User: The target is a nonstructural protein, or possibly one domain of it: MIYFIYAIYDRISGTYTEPHLEYNDGCAQRWFESILNGSKFRHSDFDLIQLGEYNVNTGALVPLKQKEVIMVGADNG

The starting nanobody, numbered sequentially along its chain, is: QVQLQESGGGLEQAGDSLRLSCAASGLTIGDNEMGWFRQAPGKEREFVAYINKDGDIVYYTNSVKGRFTISRDNAKNTVYLQMNSLKPEDTAVYYCARLLPLGILNSAEEYDYWGQGTQVTVSS

The two are predicted to dock like this:
């Protein structure tokens, strides 16, 4: 079983949150929106990034050669 | 004076591959975040792909994921867009652009230098 490894990148500070495992991009997007909705910061300062994969059967951790943005933060009016 | 010049567009058949180039002058590609956009007739310019300064973060619009690859060659001061498995829906003028510092990655108004564009036409 493969989990995907995600983090939120803060473009202002240049730092990532602790990594977070999710089943797929949709689950990660829901998590991302939940974190942003609880934040006082401007949502467009943040990106949801996929870092790699984790195999729960073998314990293998495989980073992406290039990190991939899944979603950019969006501010609601 | 900053100039971005796209090249490599042409007429292709569905399923073909094509590589676009964006050569820069007056701007160092390796110091900048860069993107590709496209504009089909009668439509707004849409985001296609993004690459950061170090080349280690990329972003693609969903319709091109798995088919298009953005890359850079700092020695040639050039950004590329490799387009595989072309579809008629990919028909557009393709533009490269430089992202303003701290700009939103997929928003065209956040890009300040633009090339003149190169036409890609895909027939079925």
């Amino acid at each position: 079983m493969i989990y995907f490894i995600y983090a939120i990148y803060d473009r202002i500070s240049g730092t990532y949150t602790e990594p977070h495992l999710e089943y797929n991009d949709g689950c990660a997007q829901r998590w991302f929106e939940s974190i942003l909705n609880g934040s006082k910061f401007r949502h467009s300062d943040f990106d949801l990034i996929q870092l790699g994969e984790y195999n729960v059967n073998t314990g293998a951790l495989v980073p992406l050669k290039q990190k991939e943005v899944i979603m950019v933060g969006a501010d609601n009016g | 004076q900053v100039q971005l010049q796209e090249s490599g567009g042409g007429l292709e058949q569905a399923g073909d591959s094509l590589r676009l180039s964006c050569a820069a002058s007056g701007l160092t590609i390796g110091d900048n975040e860069m993107g590709w956009f496209r504009q089909a007739p009668g439509k707004e310019r849409e985001f296609v792909a993004y690459i950061n300064k170090d080349g280690d973060i990329v972003y693609y619009t969903n319709s091109v994921k798995g088919r298009f690859t953005i890359s850079r060659d700092n020695a040639k001061n050039t950004v590329y867009l490799q387009m595989n498995s072309l579809k008629p829906e990919d028909t557009a003028v393709y533009y490269c652009a430089r992202l303003l510092p701290l700009g939103i990655l997929n928003s065209a108004e956040e890009y300040d230098y633009w090339g003149q564009g190169t036409q890609v036409t895909v027939s079925s």

Expert: All structures and effects here come from a predictive model, with no binding measured.

User: What happens with tyrosine 59 to tryptophan and leucine 102 to methionine in the nanobody?

Expert: This mutant ranks worse than the starting design, which remains the incumbent. In CDR2, Trp59 keeps tyrosine's packing against the target's Val69 and Val72 and adds a hydrogen bond to the Val69 backbone. In CDR3, Met102 rests on target Arg11, which leucine only grazed. These gains leave the decline unexplained.

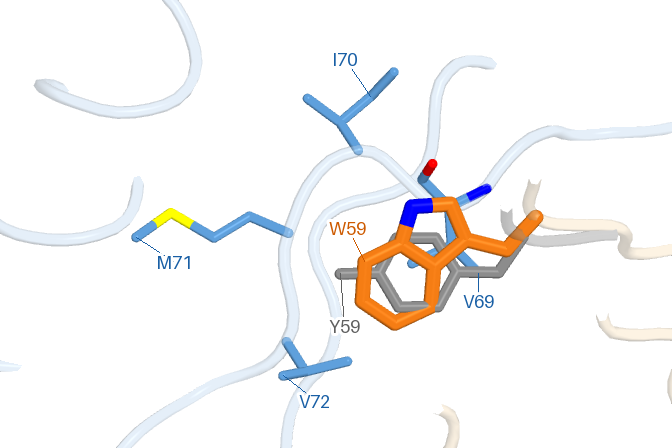
Tyrosine 59 to tryptophan near target Val69 and Val72, with the old side chain gray, the new one orange and target residues blue. These views use one predicted model apiece and draw its polar contacts as dashes; a bond that most other predictions lack is treated as absent in the text.

User: What about glycine 55 to tyrosine with leucine 102 to alanine?

Expert: It ranks far worse, and the model cannot place it reliably on the target. Gly55 in CDR2 hydrogen-bonds through its backbone to target Gln66. Glycine allows backbone shapes that other residues resist, which may matter here, though shortening residue 102 could also contribute.

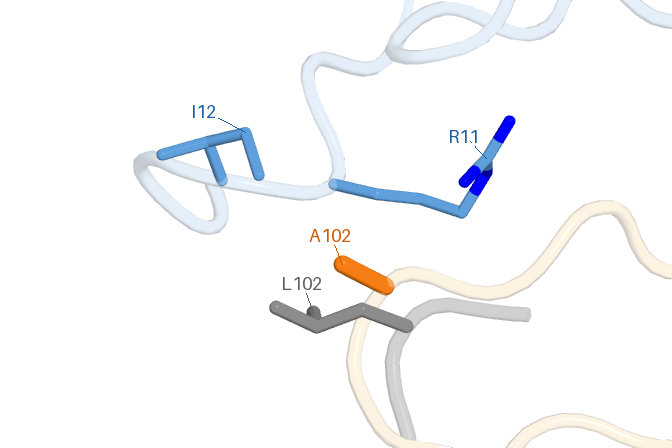
Leucine 102 to alanine beside target Arg11 and Ile12.

User: And glycine 55 to lysine with leucine 102 to proline?

Expert: This is expected to be a much weaker binder, again with no dependable binding orientation. Both mutants lacking Gly55 fare badly, but proline may also distort CDR3, so the cause stays uncertain.

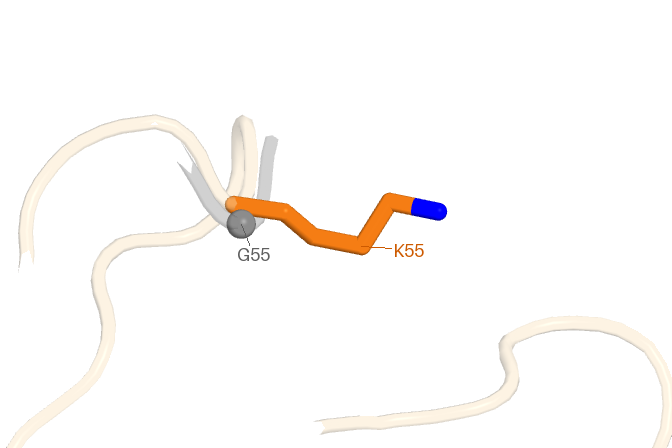
Glycine 55 to lysine, with no target residue near enough to draw.

User: How does leucine 99 to glycine with leucine 102 to lysine fare?

Expert: The pair is expected to enhance affinity, and this mutant becomes the incumbent. Both CDR3 leucines only brushed the target. Gly99 makes no lasting contact, but Lys102 hydrogen-bonds through its backbone to target Arg11 and through its side chain to the backbone of target Ile12.

The binder's Leu105 trades target Val72 for Arg11 and Asp47, while its Glu33 loses a salt bridge to Arg11. Lysine's long reach and polar tip plausibly anchor the loop, although Gly99 may help by letting it resettle.

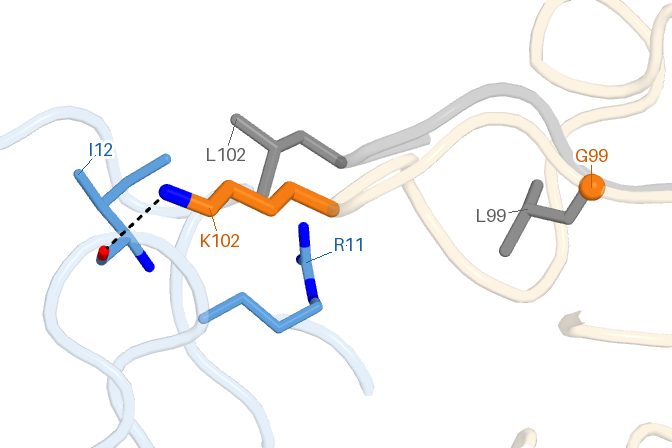
Leucine 102 to lysine and leucine 99 to glycine near target Arg11 and Ile12.

User: From there, what do tyrosine 59 to tryptophan and leucine 105 to phenylalanine do?

Expert: They are expected to reduce affinity sharply. Trp59 still lies against the target's Val69 and Val72, but Phe105 in CDR3 keeps only Arg11, giving up Asp47 and Val69. The binder's Lys102 loses its bond to target Ile12, and its Ile104 leaves target Ser44. The larger rings may push CDR3 out of position.

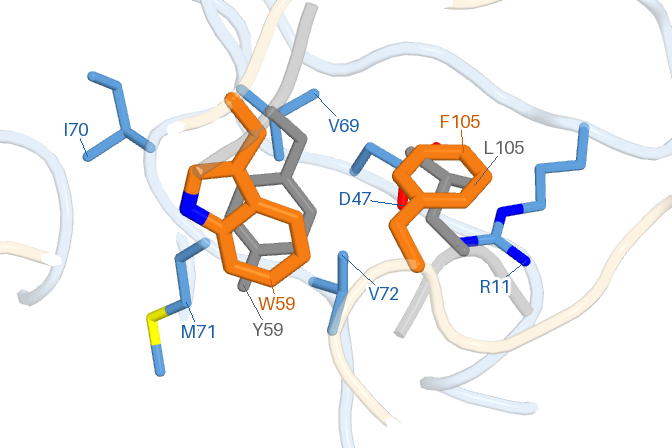
Tyrosine 59 to tryptophan and leucine 105 to phenylalanine near target Arg11, Asp47, Val69 and Val72.

User: What about tyrosine 59 to phenylalanine with leucine 105 to glutamate?

Expert: It scores far below the incumbent. Phe59 preserves the valine contacts, and Glu105 replaces leucine's packing with a salt bridge to target Arg11. However, Lys102 loses its hydrogen bonds to the target, and the binder's Ile104 shifts from target Ser44 to Arg11 and Val69. The new charge pair apparently cannot make up for the rearranged loop.

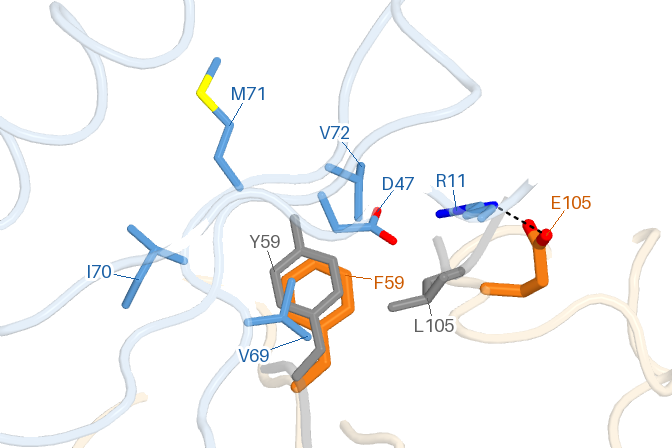
Tyrosine 59 to phenylalanine and leucine 105 to glutamate near target Arg11, Asp47, Val69 and Val72.

User: And tyrosine 59 to arginine with asparagine 106 to leucine?

Expert: This ranks far worse, and its placement on the target is uncertain. Asn106 in CDR3 only skimmed target Val72, whereas Tyr59 covered Val69 and Val72. Charged arginine probably suits that nonpolar patch poorly, though Leu106 may share responsibility.

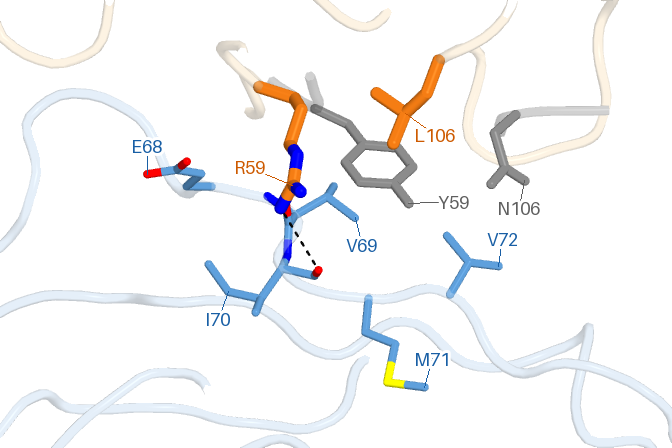
Tyrosine 59 to arginine and asparagine 106 to leucine beside target residues Glu68 to Val72.

User: What follows from aspartate 56 to threonine and glycine 103 to aspartate?

Expert: A much weaker binder is expected. In CDR2, Thr56 keeps the backbone pairing with target Lys67 but lacks the charge for aspartate's salt bridge. In CDR3, Asp103 gains a backbone hydrogen bond to target Arg11, which glycine hardly reached. Meanwhile, the binder's Lys102 and Leu105 lose their links to target Ile12 and Asp47, respectively. Either mutation could be costly.

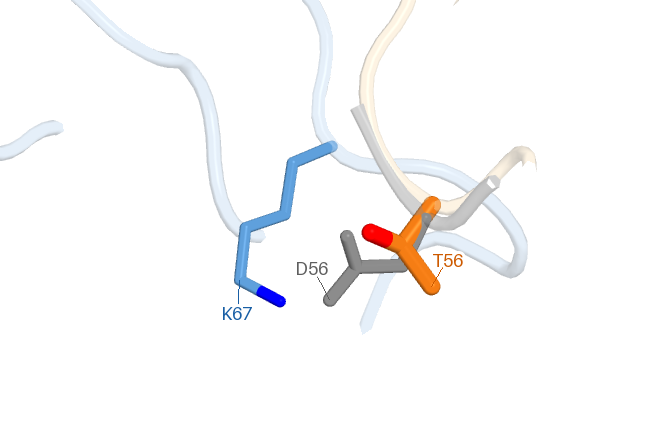
Aspartate 56 to threonine beside target Lys67.

User: How about glycine 103 to valine with leucine 105 to phenylalanine?

Expert: The mutant scores well below the incumbent. Val103 gains a backbone bond to target Arg11, and Phe105 adds target Val72 to leucine's contacts. Yet Lys102 loses its hydrogen bonds, and the binder's Ile104 slips off target Ser44. Extra packing seems a poor exchange for those neighboring contacts.

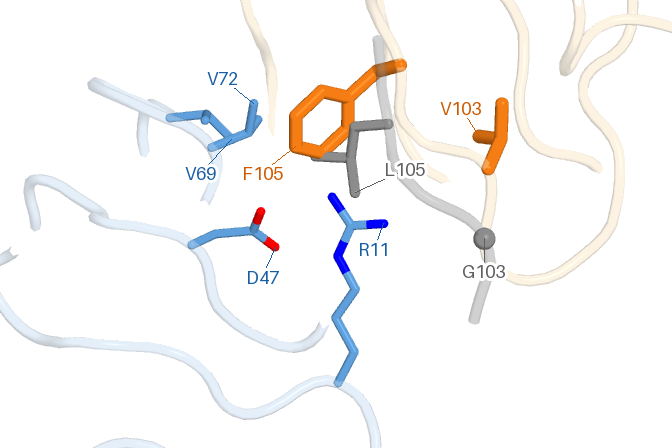
Leucine 105 to phenylalanine and glycine 103 to valine near target Arg11, Asp47, Val69 and Val72.

User: What about tyrosine 59 to phenylalanine with leucine 105 to proline?

Expert: This is expected to be a stronger binder and becomes the incumbent, keeping Gly99 and Lys102. Phe59 covers the same target valines as tyrosine. Pro105 sits against target Arg11 and Val72, where leucine met Arg11, Asp47 and Val69, and Lys102 keeps its bonds.

The Glu105 mutant also carried Phe59, so proline is clearly favored over glutamate here. Its compact, rigid ring may steady CDR3 without displacing its neighbors.

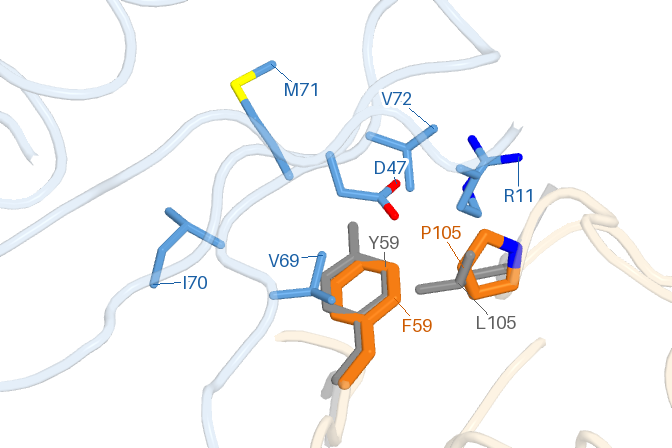
Tyrosine 59 to phenylalanine and leucine 105 to proline near target Arg11, Asp47, Val69 and Val72.

User: What happens with phenylalanine 59 to tyrosine and isoleucine 104 to valine?

Expert: It ranks about level, and the incumbent stays. Tyr59 keeps the target's Val69 and Val72, and the shorter Val104 in CDR3 still reaches target Ser44. Unless their effects cancel, neither tyrosine's hydroxyl nor isoleucine's extra carbon matters much.

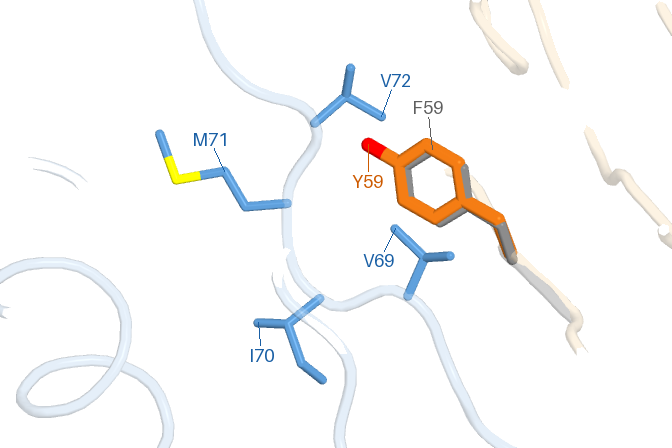
Phenylalanine 59 to tyrosine beside target residues Val69 to Val72.

User: And isoleucine 51 to valine with phenylalanine 59 to leucine?

Expert: These are expected to reduce affinity. Val51 in CDR2 loses isoleucine's faint contact with target Gln66, and Leu59 reaches target Val69 but not Val72. The binder's Gly103 gains a backbone bond to target Arg11, evidently without compensating. An aromatic ring probably spans the valine patch better, though Val51 may also count.

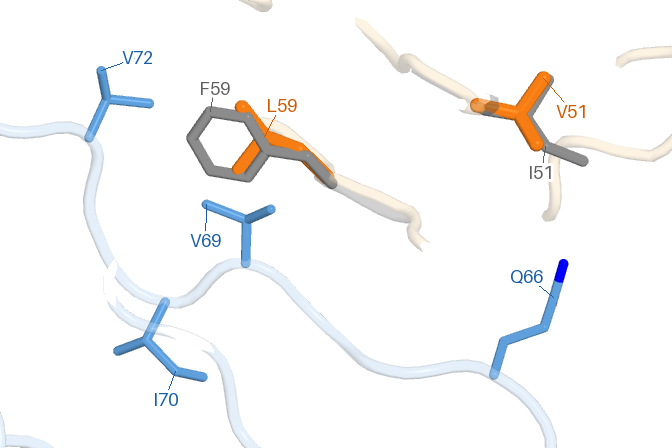
Phenylalanine 59 to leucine and isoleucine 51 to valine near target Gln66, Val69 and Val72.

User: What do isoleucine 57 to glutamine and isoleucine 104 to tryptophan do?

Expert: The mutant ranks far worse. In the incumbent, Ile57 of CDR2 nestles against the target's Tyr9, Ile49 and Lys67. Gln57 exchanges all that for a hydrogen bond to target Tyr16. Trp104 keeps target Ser44, bonds to its backbone and also touches Arg11. Lost nonpolar packing is a plausible cause, as is tryptophan's bulk.

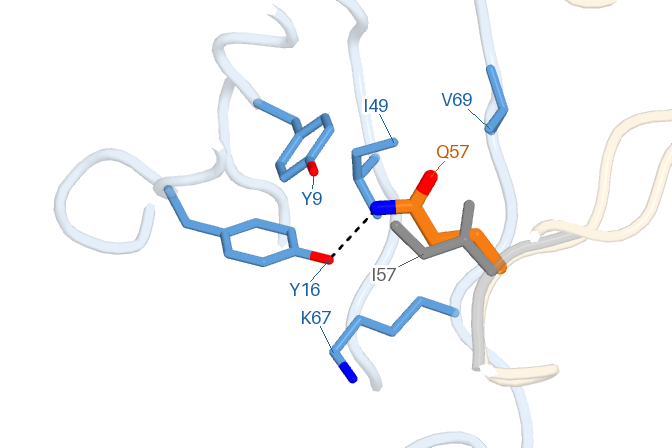
Isoleucine 57 to glutamine among target Tyr9, Tyr16, Ile49, Lys67 and Val69.

User: What about aspartate 56 to asparagine with isoleucine 57 to glutamine?

Expert: It scores below the incumbent. Asn56 retains the backbone pairing with target Lys67 but loses the salt bridge. Gln57 bonds to target Tyr16 and touches Ile49 and Val69, leaving Tyr9 and Lys67. The binder's Val58 also loses contact with target Glu68. Both mutations plausibly loosen CDR2, and the milder decline suggests Trp104 added to the previous one.

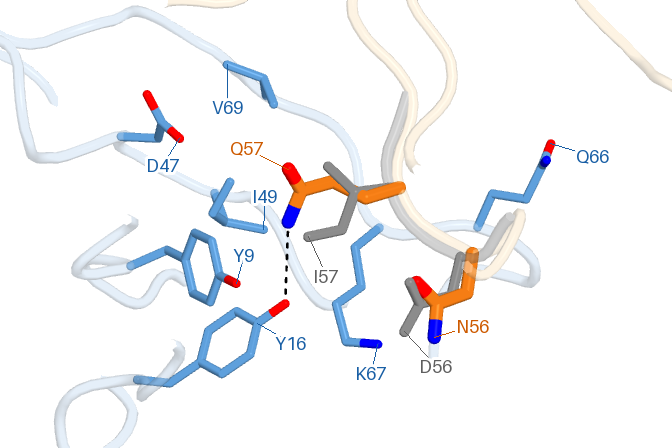
Isoleucine 57 to glutamine and aspartate 56 to asparagine near target Tyr9, Tyr16, Ile49 and Lys67.

User: And isoleucine 57 to leucine with phenylalanine 59 to proline?

Expert: A large reduction in affinity is expected, and no convincing complex emerges. Leucine stays nonpolar but branches differently. Proline removes the aromatic ring and may kink the binder strand that pairs with target Lys67 and Val69, making it the likelier cause.

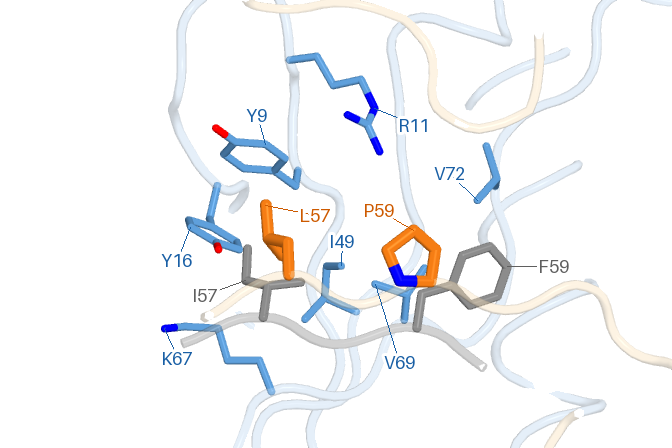
Isoleucine 57 to leucine and phenylalanine 59 to proline near target Tyr9, Ile49, Lys67, Val69 and Val72.

User: How does isoleucine 57 to aspartate with glycine 103 to tryptophan fare?

Expert: It scores far below the incumbent, with no trustworthy arrangement on the target. Aspartate would bring charge to the largely nonpolar surface around target Tyr9 and Ile49, and tryptophan could crowd CDR3 near target Arg11. Their effects cannot be separated.

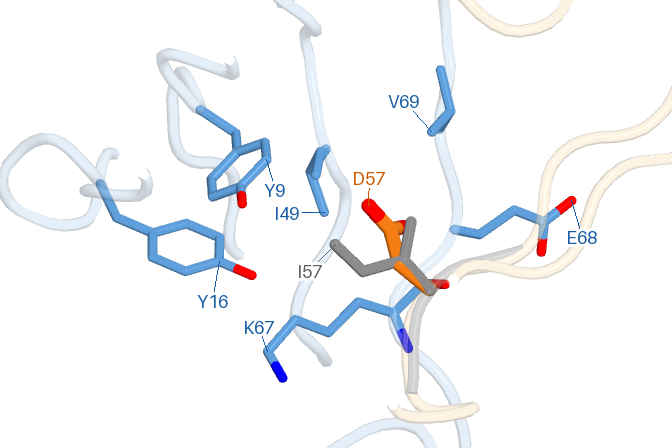
Isoleucine 57 to aspartate, overlaid on the incumbent's pose near target Tyr9, Tyr16, Ile49 and Lys67.

User: What about lysine 102 to leucine with asparagine 106 to proline?

Expert: This is expected to be a far weaker binder. Leu102 still touches target Ile12 but loses lysine's hydrogen bonds to Arg11 and Ile12. Pro106 settles against target Val72, which asparagine only skimmed. The result fits an anchoring role for Lys102, although adjacent prolines might also strain the loop.

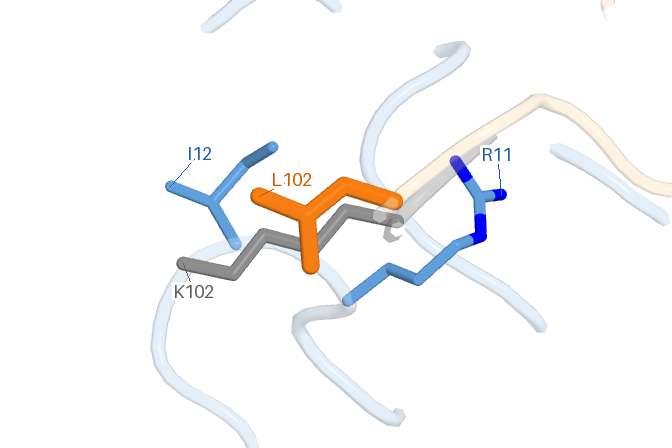
Lysine 102 to leucine beside target Arg11 and Ile12.

User: Which design comes out best, and what does this target want from a binder?

Expert: The best combines tyrosine 59 to phenylalanine, leucine 99 to glycine, leucine 102 to lysine and leucine 105 to proline. It ranks far better than the start, and its interface is predicted with confidence.

Its sequence is: QVQLQESGGGLEQAGDSLRLSCAASGLTIGDNEMGWFRQAPGKEREFVAYINKDGDIVFYTNSVKGRFTISRDNAKNTVYLQMNSLKPEDTAVYYCARGLPKGIPNSAEEYDYWGQGTQVTVSS

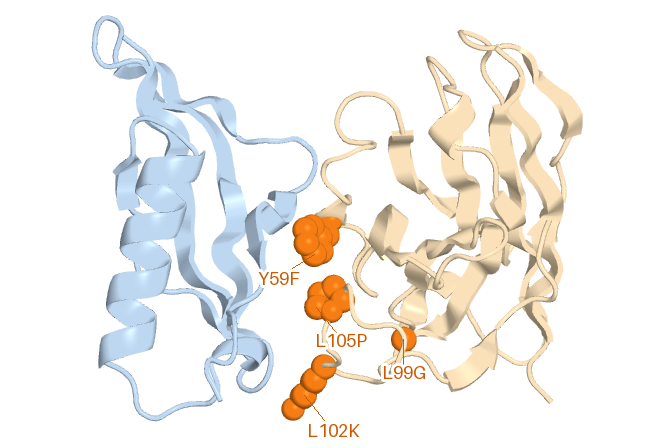
The whole final complex, with the target pale blue, the binder pale orange and side chains that differ from the start as orange spheres.

In CDR2, the predictions favor a strand whose Asp56 and Val58 pair backbone to backbone with the target's Lys67 and Val69. They favor glycine at 55 beside target Gln66, a negative charge at 56 for Lys67, and nonpolar isoleucine at 57 against Tyr9 and Ile49. Phenylalanine or tyrosine at 59 covers the target's Val69 and Val72.

In CDR3, they favor lysine at 102, accompanied by Gly99, to hydrogen-bond with the target's Arg11 and Ile12. Glycine suits 103, isoleucine or valine at 104 meets target Ser44, and proline at 105 fits against Arg11 and Val72.

They disfavor replacing Gly55 or Gly103, neutralizing Asp56, putting polar residues at 57, using tryptophan or nonaromatic residues at 59, and adding bulk at 104 or bulk or charge at 105. Because mutations come in pairs, most of these preferences are inferences. The recurring pattern is that mutants losing the bond from Lys102 to the target's Ile12 backbone rank far worse, even when they gain other contacts.